Antibody mutations against a Streptosporangium acyl carrier protein

A serine at the start of a helix, just after an aspartate, marked the binding site on this acyl carrier protein from Streptosporangium. In this family, that serine carries the phosphopantetheine arm that holds acyl chains.

Target sequence: MELNERVTETVIRLLADVLPGGMDLTPQSSLREHGLDSISAVRVWFELQREFSLDLPVEKLGECANPAQLAACVIEELDGAPEGGPHGEPREGHSQPT

Starting antibody Fv: VH: QVQLQESGAELVRPGASVKLSCKASGYTFSSSTMNWVKQRPGQGLEWIGNINIDSGIINYNQKFKDKATLTVDKSSNTAYIQLSSPTSEDSAVYYCTRDEWITTYWGQGTTLTVSA VL: DIQLTQSPALMSASPGEKVTMTCSASSSIIDIYWYQQKPRSSPKPWIYLTSKLQSGVPARFSGSGSGTSYSLTISSMEAEDAATYYCQQHYRGTTTFGGGTKLELK

Computed backbone of the complex, before any changes:
């Protein structure tokens, strides 16, 4: 399965878990009209970071109107991610020390 | 930083309708969903419902759907909760809250007392 | 409707003791959120996404769980930890709170 298709399917699956009427989501469905709120968006943001091992700023979710745009943000982050180098992003207390 | 300013304490007679307000100000990153939470003296938190200030979409806790009416004035960025036919069971602190990504902002609470 | 049951409703702990309180859901949920409330104050966000500490929350706090069973743990009780703790879940636009666990300093 192509990466773009896999990312889009994962995004829709994660959104469907948190949205009313999520079974009817398409890549072009309006997230605002489907009732995506801030707390549900944080859940999707965490799962996307875990699923794809990426470091996505949570504010990016506020810039996305539909699943296709969110998938594009994920793909862009995967393509632009520097090898072996973390960015100086704000800490949210996600991971605990080993 | 979001600030939530709630209306002042209210003392009402049983059956007299009451309307509480919550004005939001300050910078926000996310959509404008305002929640209302009830807390009776010495008791826990109860979610009443929420309203999206932009879309007008409302979600109610079924327990409160015949008691509370949520409205907004988008031009003043103010959310309202109206309580119909108040009884002593409605005496509580009412909080407005707003989720902003990983955190939640809480108003200071409005104390409603329904007198005997 | 998802219901959250917190246990115990009231507990005491001496300084240095390990504290564990629970939040049980009536059906499987994805995540739990915890709030700390002290008298005459609004609740404060404490833990989000089951296990992640809000900024400024001491490292002695931790959260865990999945499915229907979740917990908040304080590895070593301190006097300032005396408060009421609430769990919360959020699902498809609706929110439910647990009944609270009041933690007192012994």
């Amino acid at each position: 399965m192509e990466l773009n298709e896999r990312v889009t399917e994962t995004v829709i699956r994660l959104l469907a878990d948190v949205l009313p009427g999520g079974m009817d989501l398409t890549p072009q469905s309006s997230l605002r009209e489907h009732g995506l709120d801030s707390i549900s968006a944080v859940r999707v943001w965490f799962e996307l970071q875990r699923e794809f091992s990426l470091d996505l700023p949570v504010e990016k979710l506020g810039e996305c109107a539909n699943p296709a745009q969110l998938a594009a943000c994920v793909i862009e982050e995967l393509d632009g991610a520097p090898e072996g180098g973390p960015h100086g992003e704000p800490r949210e207390g996600h991971s605990q020390p080993t | 930083q979001v600030q939530l300013q709630e209306s002042g304490a209210e003392l009402v007679r049983p059956g007299a309708s009451v309307k509480l307000s919550c004005k939001a100000s300050g910078y926000t990153f996310s959509s404008s969903t305002m929640n209302w939470v009830k807390q009776r003296p010495g008791q826990g938190l109860e979610w009443i419902g929420n309203i999206n200030i932009d879309s007008g979409i409302i979600n109610y806790n079924q327990k409160f759907k015949d008691k509370a009416t949520l409205t907004v004035d988008k031009s003043s960025n103010t959310a309202y909760i109206q309580l119909s036919s108040p009884t002593s069971e409605d005496s509580a602190v009412y909080y407005c809250t707003r989720d902003e990504w990983i955190t939640t902002y809480w108003g200071q609470g409005t104390t409603l007392t329904v007198s005997a | 409707d998802i219901q959250l049951t917190q246990s115990p409703a009231l507990m005491s702990a001496s300084p240095g003791e390990k504290v564990t309180m629970t939040c049980s859901a009536s059906s499987s949920i994805i995540d739990i959120y915890w709030y700390q409330q002290k008298p005459r104050s609004s609740p404060k966000p404490w833990i989000y996404l089951t296990s992640k500490l809000q900024s400024g929350v001491p490292a002695r706090f931790s959260g865990s769980g999945s499915g229907t069973s979740y917990s908040l743990t304080i590895s070593s009780m301190e006097a300032e930890d005396a408060a009421t703790y609430y769990c919360q879940q959020h699902y498809r636009g609706t929110t439910t709170f647990g009944g609270g666990t009041k933690l007192e300093l012994k």

Nothing was measured in a lab, and every structure and outcome came from computer prediction. Antibody residues carry H: or L: for the heavy or light chain, target residues have no prefix, and numbering is sequential along each chain.

In the starting model, H:Trp101 made a backbone hydrogen bond with that serine, Ser38, and lay against Ala41, Val42, Val58, Leu61 and Gly62. The light chain covered Asp37, the helix face from Ile39 to Phe46, and the stretch from Ala16 to Pro20. Each round was made from, and compared with, the parent sequence, meaning the best design up to that point.

Round 1. L:Leu49Phe was predicted to underperform the parent sequence by a wide margin. The CDR-L2 leucine rested on Val42, Arg43 and Phe46, and phenylalanine met the same residues. Elsewhere, H:Asp54 gained a salt bridge with Arg32, while H:Phe29 left Glu59 and L:Arg92 left Pro20. These distant changes suggested that the larger, rigid ring had shifted how the antibody sat on the helix. Leucine was kept.

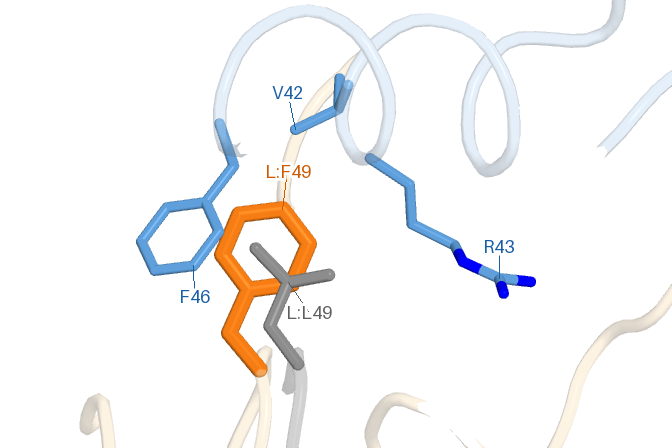
L:Leu49Phe, with the old side chain in gray, the new one in orange, and target residues Val42, Arg43 and Phe46 in blue. The close-ups each come from a single predicted structure, whose polar contacts are dashed; only those that persist from model to model count as bonds in the text.

Round 2. After L:Tyr48Ile, predicted affinity for the target was reduced. Neither side chain at this framework position held a lasting contact with the target, and the only gain was the H:Asp54 salt bridge to Arg32, so the contacts did not explain the loss. The tyrosine, which stayed, may have supported the adjoining CDR-L2 loop.

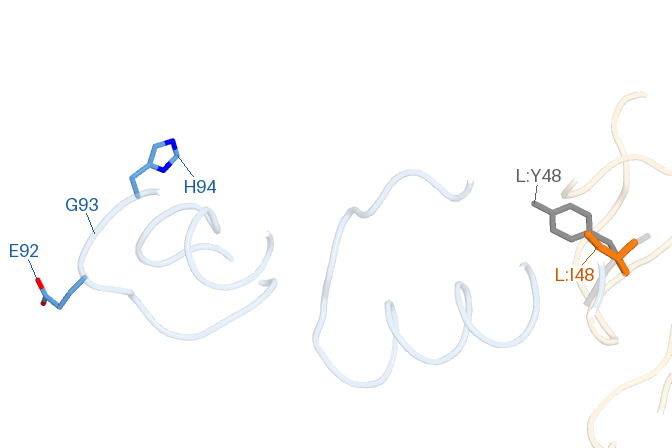
L:Tyr48Ile, shown with target residues Glu92, Gly93 and His94.

Round 3. The computed effect of L:His90Glu on binding was strongly negative. This CDR-L3 histidine had hydrogen-bonded to Asp37 and sat against both Asp37 and Ile39. The mutant could not be placed reliably on the target and was dropped. A carboxylate facing Asp37 would plausibly have replaced the hydrogen bond with charge repulsion.

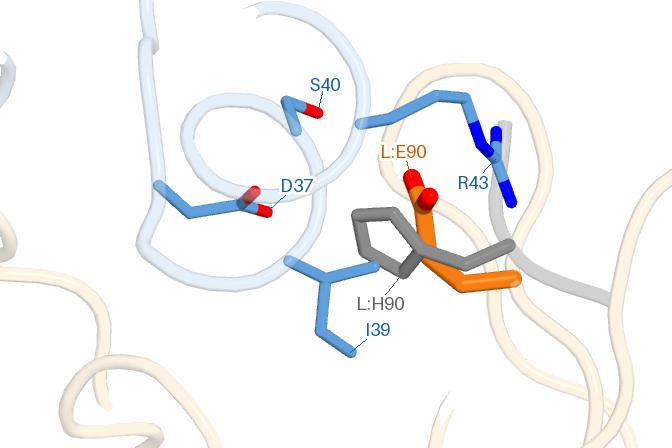
L:His90Glu, shown with target residues Asp37, Ile39, Ser40 and Arg43.

Round 4. In the mutant L:Leu49Trp + L:His90Lys + L:Tyr91Lys + L:Arg92Tyr, modelled binding was greatly diminished. The set replaced the leucine on the helix, the histidine at Asp37, a tyrosine that grazed Asp17, and an arginine that hydrogen-bonded to the backbone of Ala16 and Leu19. No dependable complex emerged, and the loss could not be assigned to any one mutation. None was retained.

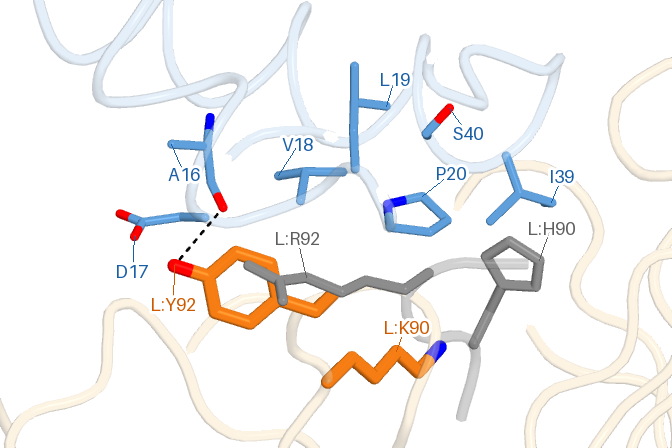
L:Arg92Tyr + L:His90Lys, shown with target residues Ala16 to Pro20, Ile39 and Ser40.

Round 5. H:Ser55Asn roughly matched the parent sequence in the prediction. Serine in this CDR-H2 position only brushed Arg32, and asparagine did the same. Exchanging small polar side chains at the rim apparently offered the target nothing new, so serine remained.

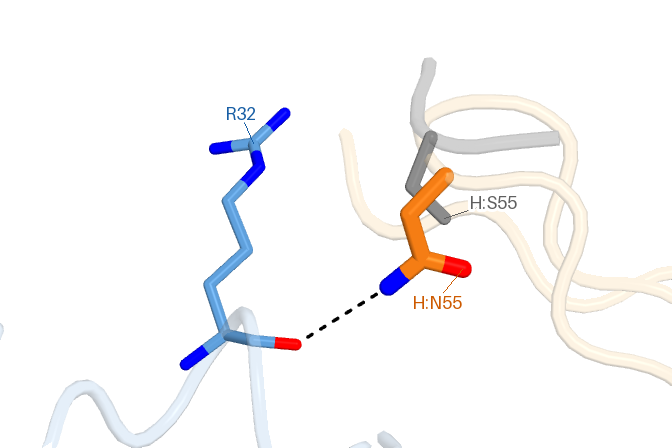
H:Ser55Asn, shown with target residue Arg32.

Round 6. With L:Arg92Lys, predicted affinity improved, and the mutant became the parent sequence. Lysine kept this CDR-L3 position against Val18, Leu19 and Pro20 but lacked the arginine's hydrogen bonds to the backbone of Ala16 and Leu19. H:Phe29 also lost touch with Glu59. Both side chains have long aliphatic stems suited to this nonpolar patch, but the contacts gave no clear reason for the gain.

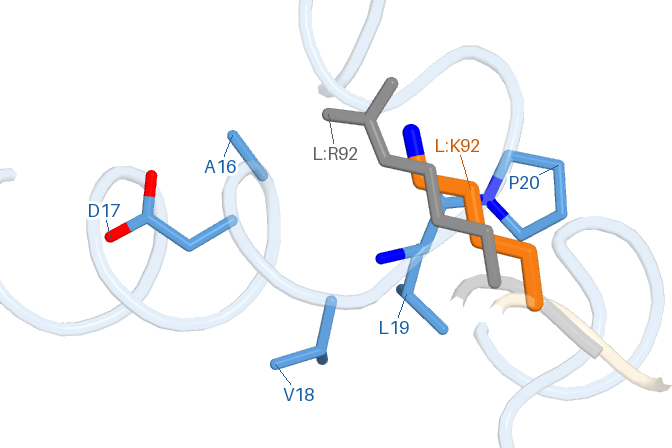
L:Arg92Lys, shown with target residues Ala16 to Pro20.

Round 7. L:His90Lys had a strongly negative effect on predicted binding and was discarded. In the parent sequence, the histidine hydrogen-bonded to Asp37, touched Ile39 and also made a backbone hydrogen bond with Arg43. Lysine might have been expected to pair with the aspartate, yet it gave no trustworthy binding geometry. Since both charges had now fared badly, the site seemed to favor the compact ring over a flexible, charged chain.

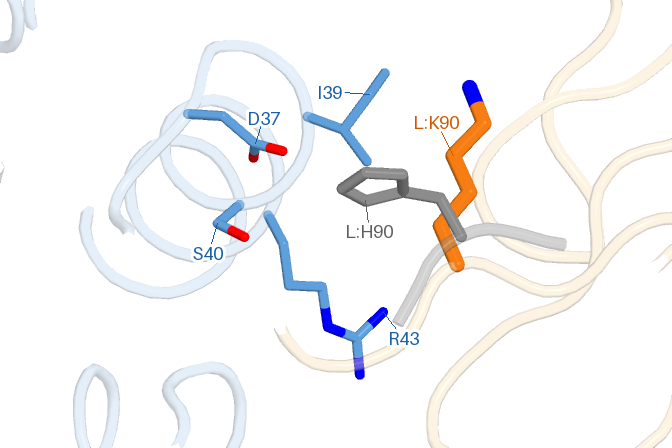
L:His90Lys, shown with target residues Asp37, Ile39, Ser40 and Arg43.

Round 8. The mutant L:Tyr33Val showed diminished binding in the model. The CDR-L1 tyrosine had leaned on Ile39, whereas valine made no persistent contact, probably because it was too short. L:Asp31 also lost its packing against Arg43, and L:His90 its packing against Asp37, although L:Ile30 gained contact with Arg43. Tyrosine was kept.

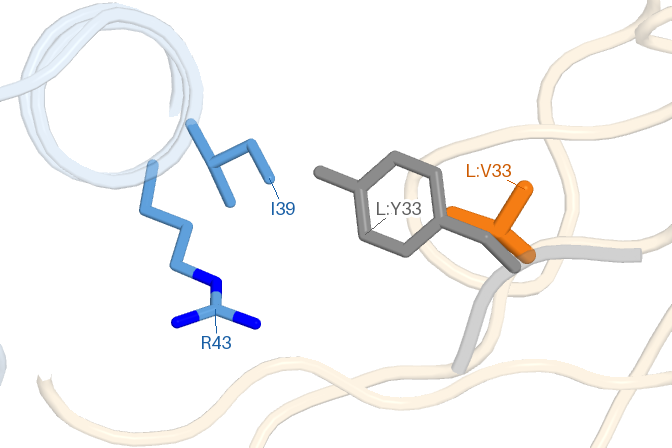
L:Tyr33Val, shown with target residues Ile39 and Arg43.

Round 9. H:Ser31Phe was predicted to outperform the parent sequence and was carried forward. The CDR-H1 serine had no stable partner on the target. Phenylalanine settled against Leu31, Leu36, Asp37 and Gly62, and its backbone hydrogen-bonded to the backbone of Ser38. The ring probably covered a leucine-lined surface that serine could not reach, which may also have positioned the loop for the new bond.

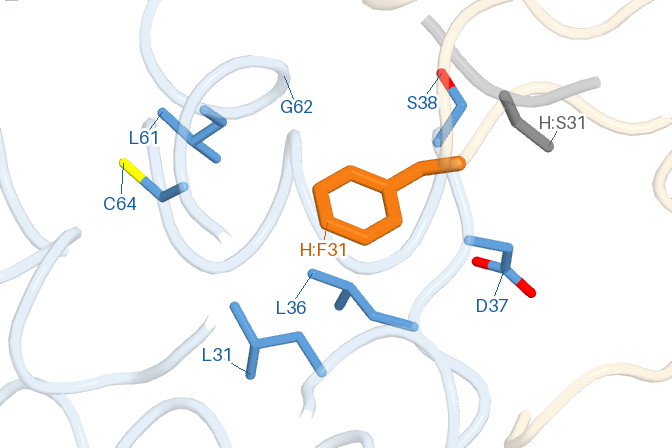
H:Ser31Phe, shown with target residues including Leu31, Leu36, Asp37, Ser38 and Gly62.

Round 10. After the reversion L:Lys92Arg, computed affinity was essentially unchanged. Lysine by now hydrogen-bonded to the Leu19 backbone. Arginine kept that bond, added others to the Ala16 and Asp17 backbone, and covered the same Val18, Leu19 and Pro20. The extra bonds brought no evident benefit, and lysine's earlier advantage appeared to depend on the rest of the design. Lysine stayed in the parent sequence.

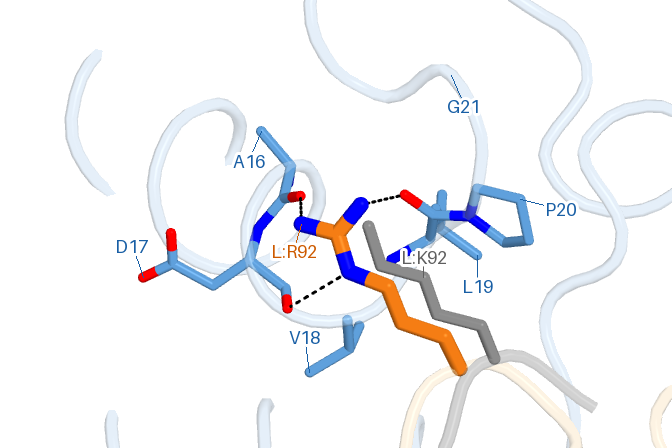
L:Lys92Arg, shown with target residues Ala16 to Gly21.

Round 11. The predicted effect of H:Phe31Thr + H:Trp101Ala + L:Ile30Gln + L:Lys92Val on binding was severely negative. The set removed both aromatic residues that bonded to Ser38, the isoleucine on Arg43 and the lysine on Val18 to Pro20. The antibody's position became uncertain, and the set was dropped. Lost nonpolar packing was a likely cause, although the individual contributions could not be separated.

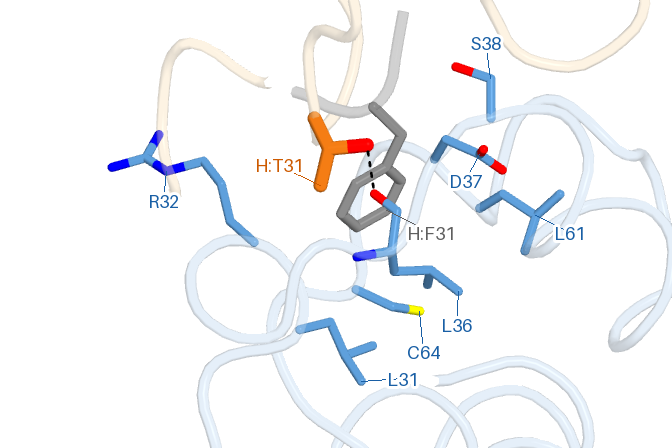
H:Phe31Thr, shown with target residues including Leu31, Leu36, Asp37 and Ser38.

Round 12. For the mutant L:His90Tyr, predicted binding was diminished. Tyrosine preserved the hydrogen bond to Asp37 and the packing against Asp37 and Ile39, but not the backbone hydrogen bond with Arg43. A polar ring seemed a closer substitute than glutamate or lysine had been, though perhaps too large for the space. Histidine was retained.

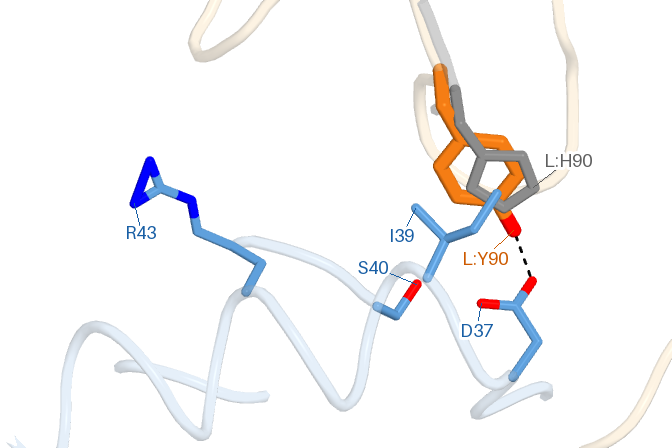
L:His90Tyr, shown with target residues Asp37, Ile39, Ser40 and Arg43.

Round 13. H:Ser55Thr was computed to stand about level with the parent sequence. Serine now rested against Arg32, and threonine did likewise. Its added methyl group found no new partner, consistent with a tolerant edge position, and the mutation was not adopted.

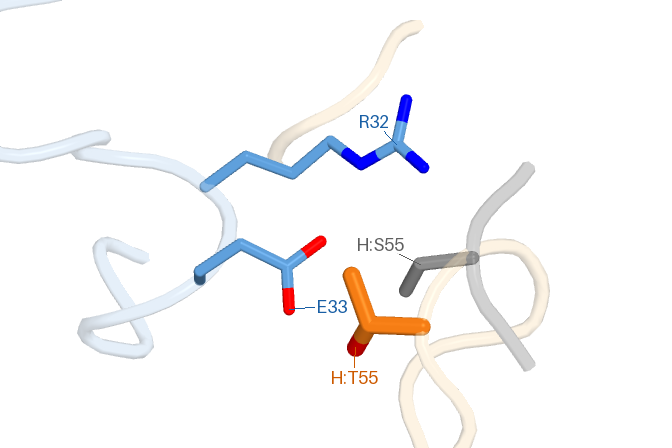
H:Ser55Thr, shown with target residues Arg32 and Glu33.

Round 14. Expected affinity after H:Ile102Val was about the same. Both branched side chains at this CDR-H3 position touched Val42, and H:Ile57 picked up a contact with Glu33 in the mutant. The smaller aliphatic residue apparently sufficed for Val42 but offered no advantage, so the parent sequence stood.

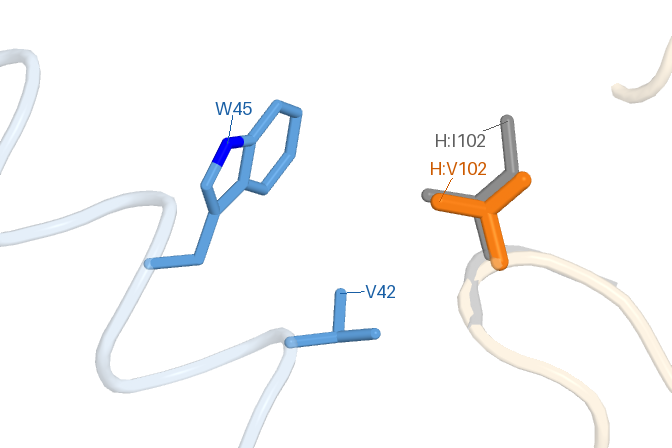
H:Ile102Val, shown with target residues Val42 and Trp45.

Round 15. The modelled effect of H:Ile53Pro + H:Ile102Leu + L:Ile30Asp + L:Lys92Arg on binding was positive, and the whole set entered the parent sequence. H:Pro53, like the isoleucine before it, had no regular target contact, and H:Leu102 stayed on Val42. L:Asp30 still lay against Arg43. L:Arg92 hydrogen-bonded to the backbone of Ala16 and Asp17 instead of Leu19. H:Ile57 gained contact with Glu33, while L:His90 lost its backbone bond with Arg43. A negative charge near Arg43 or a stiffer CDR-H2 may have helped, but neither was tested alone.

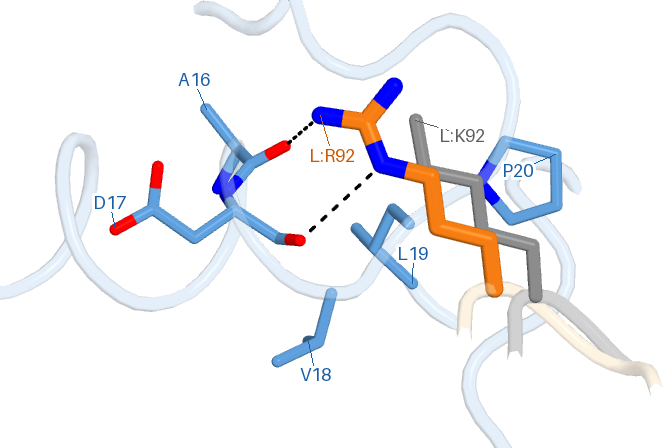
L:Lys92Arg, shown with target residues Ala16 to Pro20.

Round 16. In the mutant H:Phe31Tyr + H:Ser55Gln + L:Tyr33Thr + L:Gly93Ala, predicted binding was sharply diminished. The set added a hydroxyl to the ring beside Leu31 and Leu36, lengthened the residue at Arg32, shortened the one at Ile39, and put a methyl group on a glycine that skimmed Asp37. Crowding or a buried hydroxyl could have contributed, but without a reliable complex the cause remained open. The set was discarded.

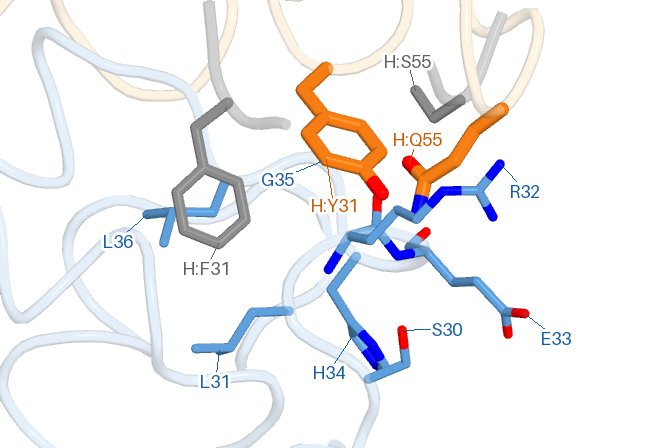
H:Phe31Tyr + H:Ser55Gln, laid onto the earlier design's pose, with target residues Ser30 to Leu36.

Round 17. L:Asp30Phe + L:Tyr33Asn + L:Lys52Arg + L:Tyr91Leu was predicted to roughly match the parent sequence and was not adopted. L:Phe30 reached Asp17 as well as Arg43, while L:Asn33 lost the contact with Ile39. L:Arg52 stayed on Phe46, and L:Leu91 lightly touched Val18 and Arg43 in addition to Asp17. L:His90 regained its backbone bond with Arg43, L:Arg92 traded packing on Val18 for a backbone bond, and H:Phe31 reached Arg32. These gains may have offset the loss at Ile39.

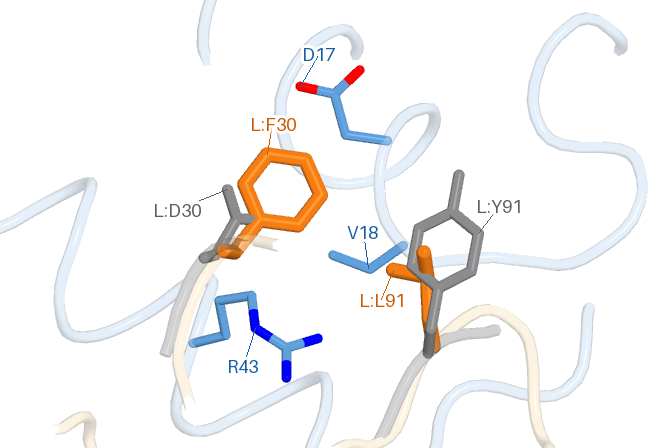
L:Asp30Phe + L:Tyr91Leu, shown with target residues Asp17, Val18 and Arg43.

The best design overall came from round 15 and was predicted to bind far better than the start. It carried H:Ser31Phe + H:Ile53Pro + H:Ile102Leu + L:Ile30Asp, with L:Arg92 restored.

Final sequence: VH: QVQLQESGAELVRPGASVKLSCKASGYTFSFSTMNWVKQRPGQGLEWIGNINPDSGIINYNQKFKDKATLTVDKSSNTAYIQLSSPTSEDSAVYYCTRDEWLTTYWGQGTTLTVSA VL: DIQLTQSPALMSASPGEKVTMTCSASSSIDDIYWYQQKPRSSPKPWIYLTSKLQSGVPARFSGSGSGTSYSLTISSMEAEDAATYYCQQHYRGTTTFGGGTKLELK

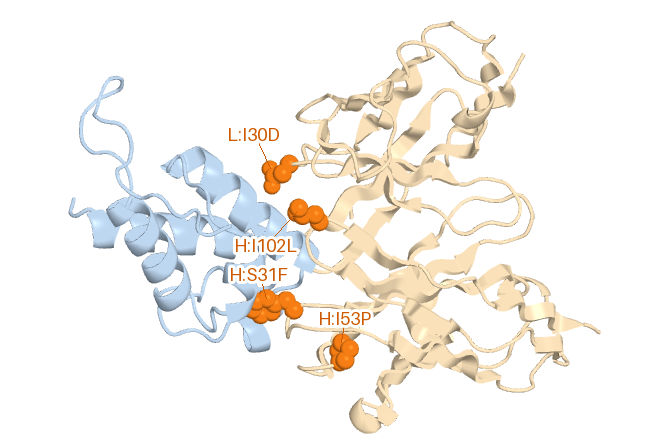
The final complex, with the target in pale blue, the antibody in pale orange, and side chains that differ from the start as orange spheres.

The predictions favored a binder that flanked Ser38 with aromatic residues and hydrogen-bonded to it through the backbone. H:Phe31, on Leu31 and Leu36, was supported by a single mutation. H:Trp101, on Val42, Val58 and Leu61, looked central from its contacts but was never changed alone. At Asp37 the preferred partner was the compact polar ring of L:His90. Along the helix, the models favored aromatic L:Tyr33 at Ile39 and medium-sized, aliphatic L:Leu49 at Val42 and Phe46.

Around that core, the acidic H:Asp54 and L:Asp31 paired with Arg32 and Arg43. Either long basic residue at L:92 served the Val18 to Pro20 patch, H:102 accepted several aliphatic side chains, and H:55 tolerated small polar ones. The predictions argued against glutamate, lysine or tyrosine at L:90, a bulky ring at L:49, and shrinking L:Tyr33 or the framework L:Tyr48 on its own. They also disfavored removing the H:Phe31 and H:Trp101 rings together, although that was tested only within a larger set.